# Designing an antibody Fv against a Georhizobium profundi thermonuclease family protein

The target is a thermonuclease family protein from Georhizobium profundi, possibly a single domain of it: MITMLMTLPDCTGPNRAERGLTCLVDGDTGWESGRNWRYEGIDAPEISRPECEREKVLGHMATDRLRELMAGGYEIEWLDRSGRYGRELATIRLADGRDAGEVLIADGLAQRWPNEGNIWCGR

The starting Fv, numbered sequentially along each chain (H: marks heavy-chain residues, L: light-chain residues, and target residues have no prefix): VH: QVQLQQPGAELVKPGASVKLSCKASGYTFDNYFMHWVKQRPGHGLEWIGEILAKYGFVNYNEKIQKKATLTADKSSSTAFMQLSSLTSEDSAVYYCARADGALILDVWGAGTTVTVSS VL: DILLTQSPAILSVSPGERVSFSCRASQSAGSPVHWYQQRTNGSPRLLIKYSILLESGIPSRFSGSGSGTDFTLSINSVESEDIANYYCQQSYSLPFTFGSGTKLEIK

Backbone model:
Amino acid sequence: MITMLMTLPDCTGPNRAERGLTCLVDGDTGWESGRNWRYEGIDAPEISRPECEREKVLGHMATDRLRELMAGGYEIEWLDRSGRYGRELATIRLADGRDAGEVLIADGLAQRWPNEGNIWCGR
Amino acid sequence: QVQLQQPGAELVKPGASVKLSCKASGYTFDNYFMHWVKQRPGHGLEWIGEILAKYGFVNYNEKIQKKATLTADKSSSTAFMQLSSLTSEDSAVYYCARADGALILDVWGAGTTVTVSS
Amino acid sequence: DILLTQSPAILSVSPGERVSFSCRASQSAGSPVHWYQQRTNGSPRLLIKYSILLESGIPSRFSGSGSGTDFTLSINSVESEDIANYYCQQSYSLPFTFGSGTKLEIK
């Protein structure tokens, strides 16, 4: 049910499934005990291929905020669907009952999916 | 708890520069955007730009003439805005404001009144 | 730029009346439109975030509504401490922009 209360590291290195990693990739993607999740219904700023430097910075902020939220206790709610690259669609319930994705949206660190453009870069 | 301290007033001559300070306390300074906003009587509030010290990131309002240079000193938790080549149009109150996340200015300083007079 | 037009420039009401402040965007500003109160000689104070969410510590007589291009701040029973200027601000598109403001006066 509840994952051990500790700050999640950034994901590093290959073979994450085999290594059983629990870590964050960015504000909408991570790993839970070797399972690669993609947050359903939200879109966080891109870190790897941002359209501008502001987007990359906001992507790091979104990841840090998600890490902070999850440190208080969380549960991954797995959906019965996978994305194309084998990422499992999921949502994250915080110990206080909030949906982590909704908190990120309210903080301006994610958008609802589908989005209507790149607000991070000011278009 | 969260506070932004700004000096109350600066009197400067036309053509000079001034460096305005904004000292933060009660939170982790490096992790939040700091914004700067200009307020002139009769002209409302104008967004100048933002700085995030953790990543050395600065972004300016590209729709107005550049007058400001934003910097930060992590060790003193202080953001700075230098205004250059001052004219009477630069006489205003200048606020610093912390962003909560990316979009919301939740804590404001008291503002520094800059008066440019010969 | 997204231009925010606030109307009227001045609202003059009696204590206890309901008042509404209008903010109209020149193009869609989505939901990240925020409202600030600024008393004479004071700095802006955040009241409403994301068009509808009341900021912690703000009296419940304040509320917000709207999305897209039309936004409203309301005070359901005006008190004397509410004498101030009120500004909307969008953070949907860069540069961030503020409305021209509406001054609330009490008769």

All structures and effects described here are computed rather than measured, so real binding may differ.

1. The first variant combines H:E50W with L:Y92E. In the starting design, H:E50 of CDR-H2 forms a salt bridge with R54, and L:Y92 of CDR-L3 rests against I119. The pair is predicted to be strongly deleterious, and the starting design remains the template. The variant cannot be placed reliably on the target, so its contacts are unknown. Removing a charge partner for R54 and putting a carboxylate beside hydrophobic I119 could both be costly.

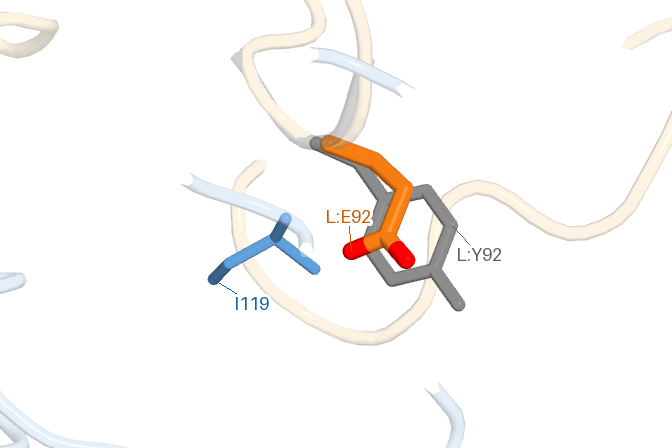
L:Y92E beside I119, with the variant overlaid on the earlier design's pose and the old side chain in gray, the new one in orange and target residues in blue. Throughout, dashed lines are the polar contacts of just the one model drawn; the description keeps to bonds found in a majority of the models.

2. Next come H:A102V and L:L94P. H:A102 in CDR-H3 touches L58 and makes a backbone hydrogen bond with D107, while L:L94 in CDR-L3 lies against R54 and G122. The calculation strongly disfavors this variant. The valine reaches L58 and M61 but loses the hydrogen bond; the proline keeps both neighbors, and L:F96 now meets R54. A branched side chain and a rigid ring may strain these loops more than the added contacts repay.

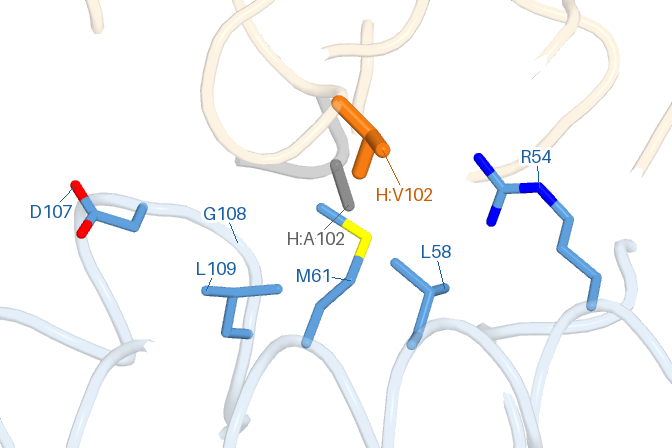
H:A102V among R54, L58, M61, D107, G108 and L109.

3. H:F57Y alters a CDR-H2 ring lying across E53, R54 and V57, and H:D100H replaces a CDR-H3 aspartate close to the similarly charged D107. The variant is predicted to bind more tightly and becomes the template. The tyrosine keeps the same neighbors, while the histidine touches D107 and hydrogen-bonds to it. L:L94 also gains a backbone hydrogen bond with G122, and L:Y50 leaves A106. Turning repulsion into a hydrogen bond is the likeliest explanation, although neither substitution is tested alone.

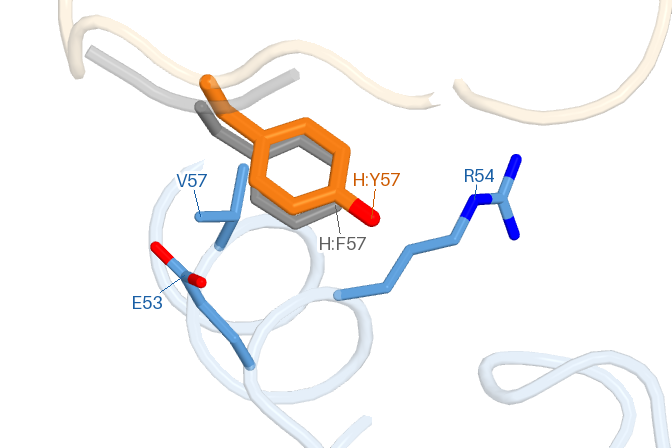
H:F57Y with E53, R54 and V57.

4. H:Y32H changes a CDR-H1 residue with no steady target contact. It comes with L:Y92F, at a tyrosine that now hydrogen-bonds to the E116 backbone as well as touching I119. The predicted effect is neutral, and the template stays. The histidine finds no partner, the phenylalanine lies against E116 and I119, and L:Y50 picks up A106 and a hydrogen bond to the G108 backbone. The ring at L:92 seems to matter more than its hydroxyl.

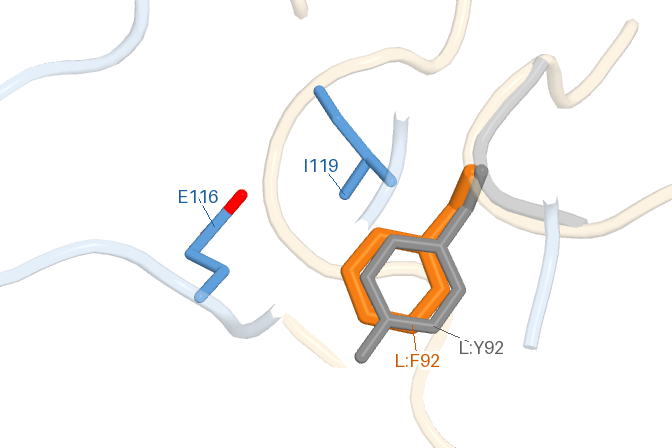
L:Y92F with E116 and I119.

5. Both H:Y55A and H:Y57F fall in CDR-H2, where H:Y55 covers V57 and H60, and H:Y57 spans E53, R54 and V57. The calculation has no clear preference between this variant and the template, which is retained. The alanine keeps only V57, the phenylalanine keeps all its neighbors, and L:Y92 settles against E116. Neither the H:55 ring nor the H:57 hydroxyl looks essential, which indirectly points to H:H100 as the source of the gain in variant 3.

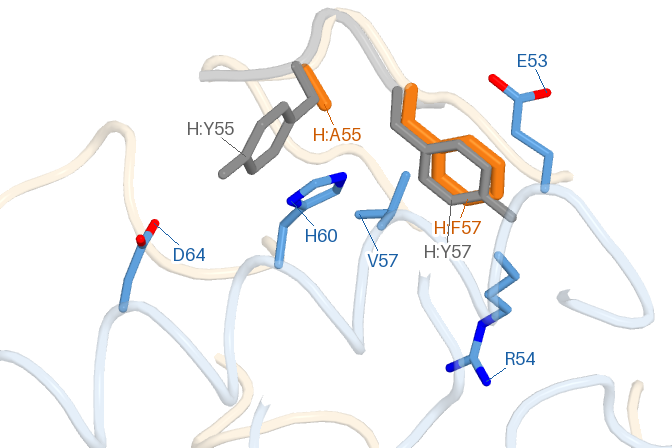
H:Y57F and H:Y55A with E53, R54, V57, H60 and D64.

6. H:Y57L removes the ring over E53, R54 and V57, while L:S93Y replaces a CDR-L3 serine that hydrogen-bonds to the G122 backbone. Weaker binding is predicted, so both are dropped. The leucine keeps the same neighbors, but the tyrosine loses the hydrogen bond and only grazes N118. H:F33, H:L52 and H:Y55 also lose touch with V57, M61 and H60, respectively. Either the missing bond or a looser fit along this helix could be responsible.

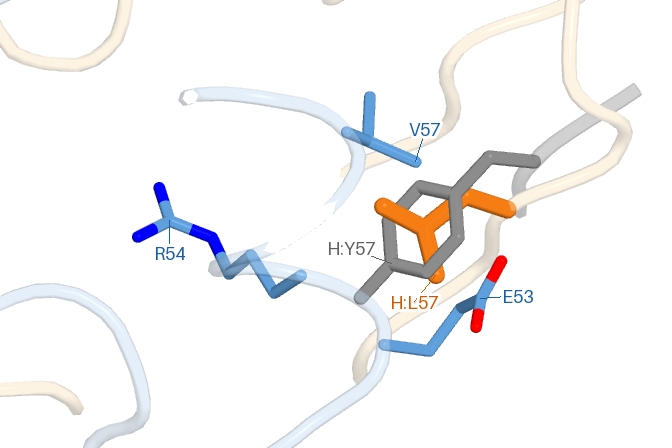
H:Y57L with E53, R54 and V57.

7. In CDR-H3, H:G101Q and H:L103P replace residues that only brush the target: the glycine near M61, D107 and L109, the leucine near R54, G108, I119 and W120. This variant is predicted to bind far more weakly. The glutamine meets M61 and L109, and the proline hardly reaches R54. Despite new light-chain contacts, the H:H100 hydrogen bond to D107 disappears, as do the contacts of H:A102 with L58 and H:F33 with V57. Losing a flexible glycine and adding a proline probably reshapes the loop.

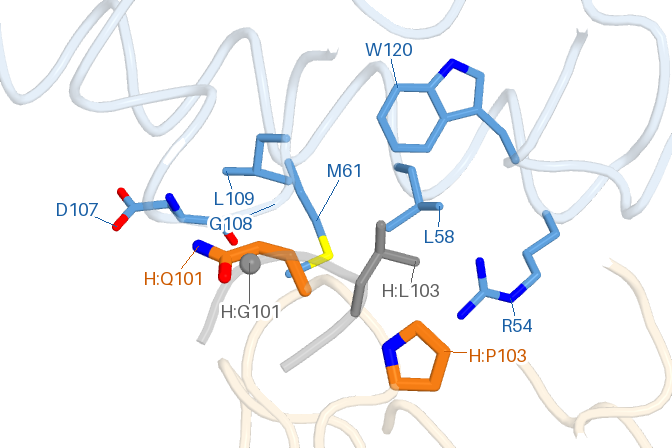
H:G101Q and H:L103P near R54, L58, M61, D107, G108, L109 and W120.

8. H:I104V shortens a CDR-H3 residue that skims A106, D107 and G108. Alongside it, L:Y92F again alters the tyrosine that binds the E116 backbone and touches I119. Predicted binding is essentially unchanged, and neither is adopted. The valine has no steady contact, the phenylalanine sits against E116 and I119, and L:Y50 hydrogen-bonds to the G108 backbone. As in variant 4, the L:92 hydroxyl appears dispensable.

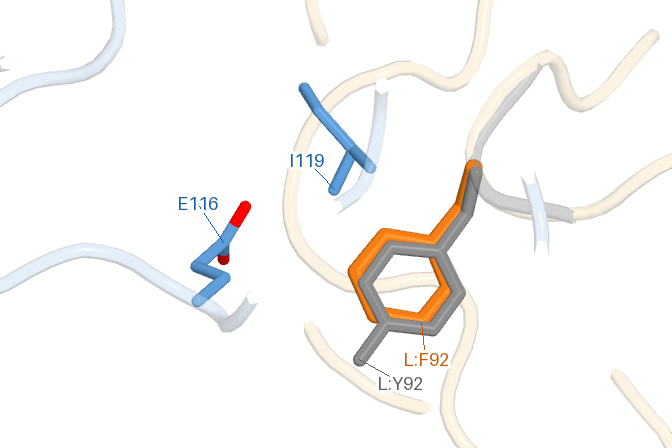
L:Y92F beside E116 and I119.

9. This variant carries L:S31Q and L:Y50L. L:S31 in CDR-L1 hydrogen-bonds to E116 through both backbone and side chain, and L:Y50 in CDR-L2 rests on G108. The pair is predicted to be neutral and is not kept. The glutamine lets go of E116, and L:Y92 loses its hydrogen bond there too. Meanwhile the leucine meets I105 and A106, L:L53 reaches A106, and L:P32 reaches I119. New hydrophobic contacts may offset the lost polar ones.

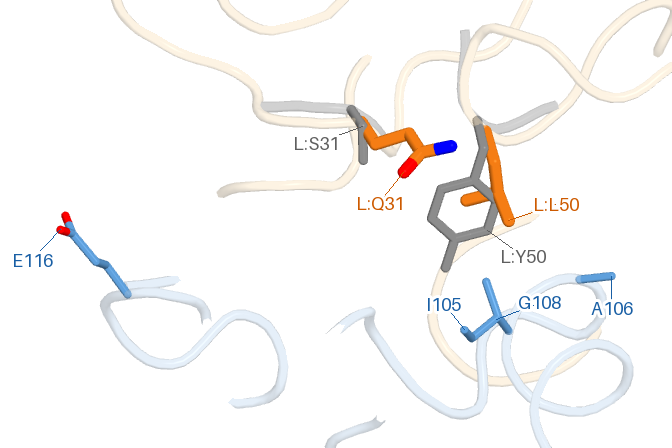
L:Y50L and L:S31Q with I105, A106, G108 and E116.

10. H:H100N replaces the histidine bonded to D107, and H:G101K replaces the adjacent glycine, which lies lightly against M61, D107 and L109. The calculation disfavors the result by a wide margin. The asparagine makes no steady contact, and the lysine only skirts E68, D107 and L109, forming no salt bridge. H:A102 shifts from L58 to D107, leaving L58 to H:L103. As in variant 7, losing the glycine coincides with losing the histidine's hydrogen bond, suggesting that loop shape matters.

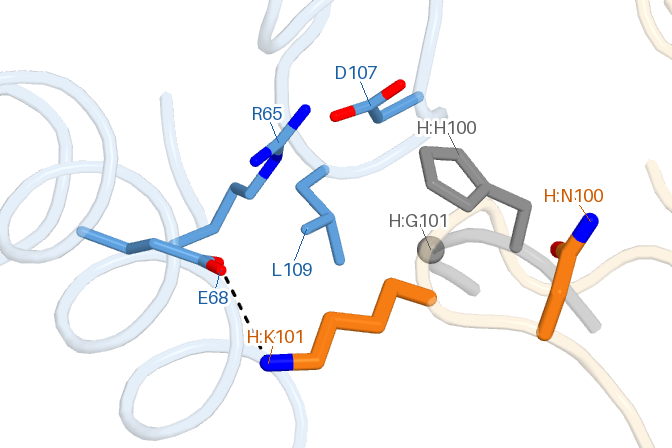
H:G101K and H:H100N near R65, E68, D107 and L109.

11. H:F33L replaces a CDR-H1 ring touching V57, L58 and M61, and L:F96W enlarges a CDR-L3 ring that just reaches R54. The calculation favors this variant, making it the new template. The leucine keeps only M61, and the tryptophan remains marginal to R54. L:Y50 trades its resting contact on G108 for a hydrogen bond to that residue's backbone, while H:Y55 leaves V57. These contacts do not readily explain the gain, and neither substitution can be credited alone.

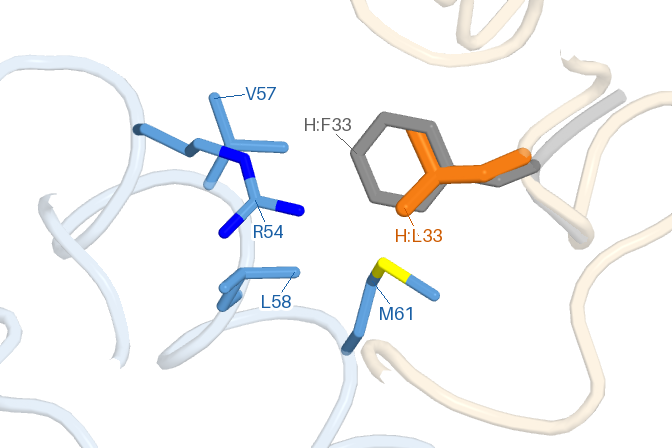
H:F33L with R54, V57, L58 and M61.

12. H:G56D changes a CDR-H2 glycine with no steady target contact, and L:P32I changes a CDR-L1 proline at the fringe of E116. Together they are predicted to be neutral, so the template stands. The aspartate finds no partner, while the isoleucine meets I119. That hydrophobic pairing is chemically sensible but may be too peripheral to count.

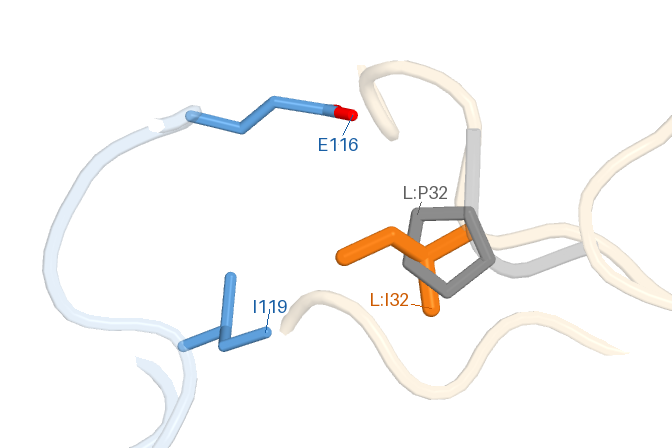
L:P32I with E116 and I119.

13. H:G56D, still at a position away from the target, is now paired with H:I104V, whose isoleucine grazes A106. The variant is expected to bind about as well as the template and is set aside. Neither new residue holds a contact, and H:L103 slips off G108. Taken with variants 8 and 12, this suggests both positions tolerate these changes.

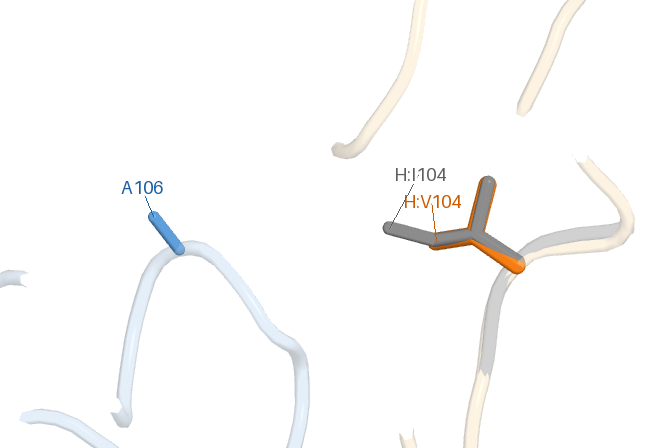
H:I104V near A106.

14. L:P32I returns, replacing the proline that brushes E116, this time with H:N31S at a CDR-H1 asparagine that brushes M61. No real difference in binding is predicted, and the template is kept. The serine is as marginal to M61 as the asparagine was, and the isoleucine again meets I119. That extra contact apparently adds little with either partner.

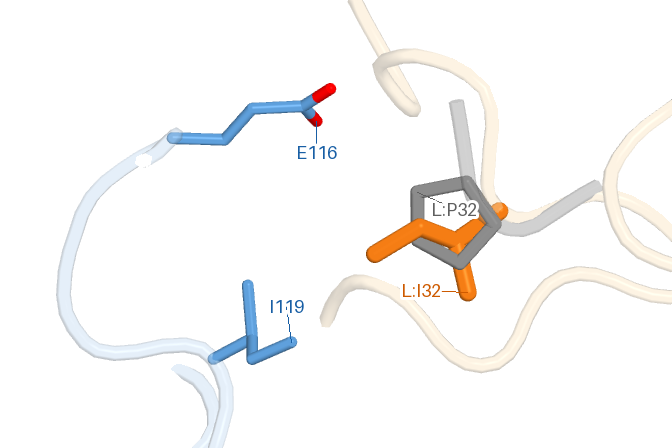
L:P32I beside E116 and I119.

15. H:D30A in CDR-H1 and H:V58I in CDR-H2 alter residues without steady target contacts. The calculation is indifferent to them, and they are not carried forward. Both new residues stay clear of the target, although H:L103 gains a contact with W120. Their distance from the interface probably explains the lack of effect.

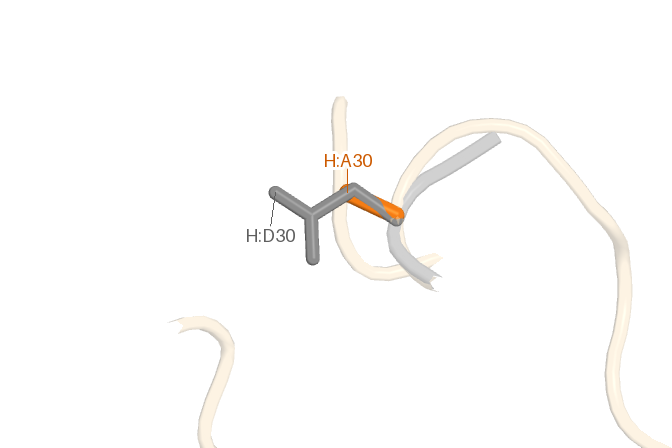
H:D30A, with no target residue close enough to be drawn.

16. L:Y92S and L:L94S shrink CDR-L3 side chains. L:Y92 touches I119 and hydrogen-bonds to the E116 backbone; L:L94 lies against R54 and G122 and makes a backbone hydrogen bond with G122. The pair is predicted to be deleterious and is discarded. L:S92 only skims I119, G122 and R123, and L:S94 keeps just the backbone bond. New hydrogen bonds form to D107 and A106, while H:L103 leaves G108 and L:Y50 swaps its bond there for simple contact. Since phenylalanine is tolerated at L:92, lost hydrophobic bulk is the more likely cost.

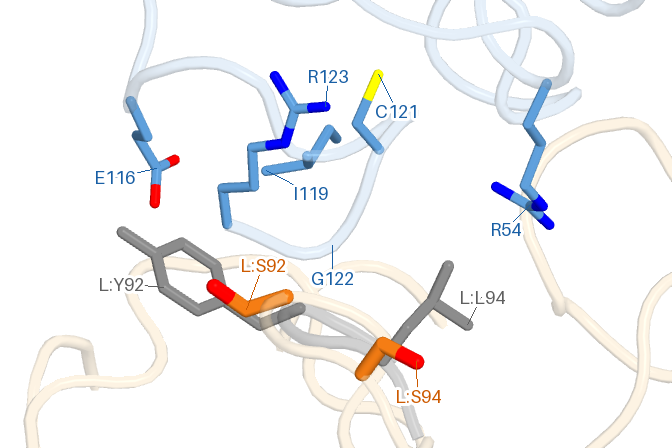
L:Y92S and L:L94S with R54, E116, I119, C121, G122 and R123.

17. L:S51A and L:I52T modify CDR-L2 residues that make no steady contact with the target. Their predicted effect is neutral, leaving the template unchanged. Neither new side chain engages the target, so these positions probably have little say in recognition.

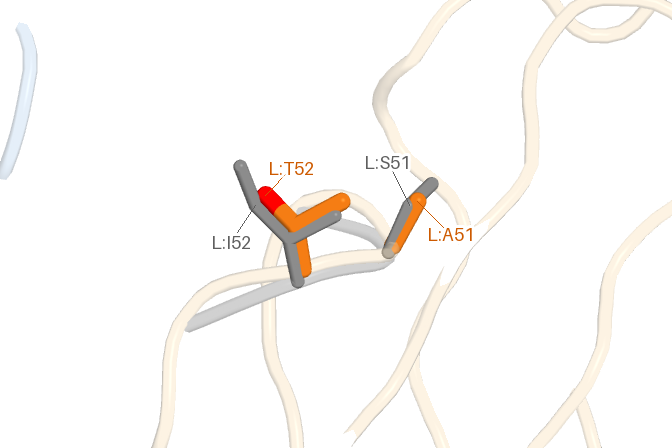
L:S51A and L:I52T, with no target residue near enough to be drawn.

The best design overall is variant 11, which carries H:F33L, H:F57Y, H:D100H and L:F96W. It has a confidently modelled interface and is predicted to bind far more tightly than the starting Fv.

Its sequence is: VH: QVQLQQPGAELVKPGASVKLSCKASGYTFDNYLMHWVKQRPGHGLEWIGEILAKYGYVNYNEKIQKKATLTADKSSSTAFMQLSSLTSEDSAVYYCARAHGALILDVWGAGTTVTVSS VL: DILLTQSPAILSVSPGERVSFSCRASQSAGSPVHWYQQRTNGSPRLLIKYSILLESGIPSRFSGSGSGTDFTLSINSVESEDIANYYCQQSYSLPWTFGSGTKLEIK

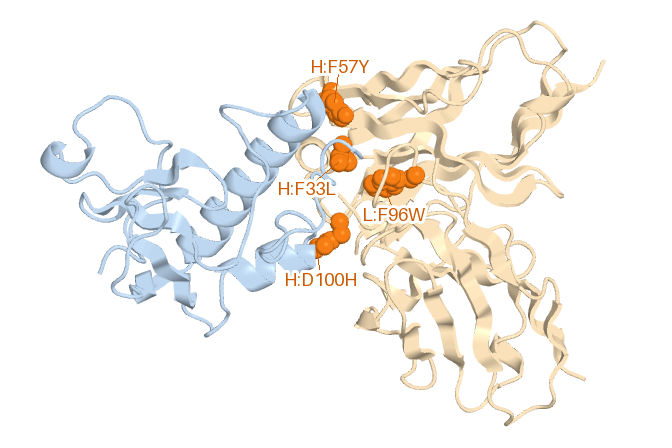
The final complex, with the target in pale blue, the binder in pale orange and side chains that differ from the start as orange spheres.

Along the target helix from E53 to D64, the predictions favor complementary charges around a hydrophobic center. H:E50 pairs with R54 and H:K54 with D64, while H:L33 and H:L52 cover M61. An aromatic ring at H:57, either tyrosine or phenylalanine, suits E53, R54 and V57. Leucine at H:33 is favored together with tryptophan at L:96.

At D107, the favored arrangement is a hydrogen-bonding histidine at H:100 in place of an acid. It is followed by the small H:G101 and H:A102, the latter touching L58 and W120, and then by H:L103 against G108 and I119. Along the target's terminal loop, the predictions favor an aromatic at L:92 for I119, a serine at L:93 for the G122 backbone, and a leucine at L:94 for R54 and G122.

Changes to avoid, by the same calculations, are larger residues at H:101 or H:102, prolines at H:103 or L:94, loss of the H:E50 salt bridge, a bulky L:93, and small or acidic replacements for the hydrophobic CDR-L3 residues. Each appears only in a pair, so the individual blame is uncertain. The peripheral positions tested tolerate change but offer no predicted gain.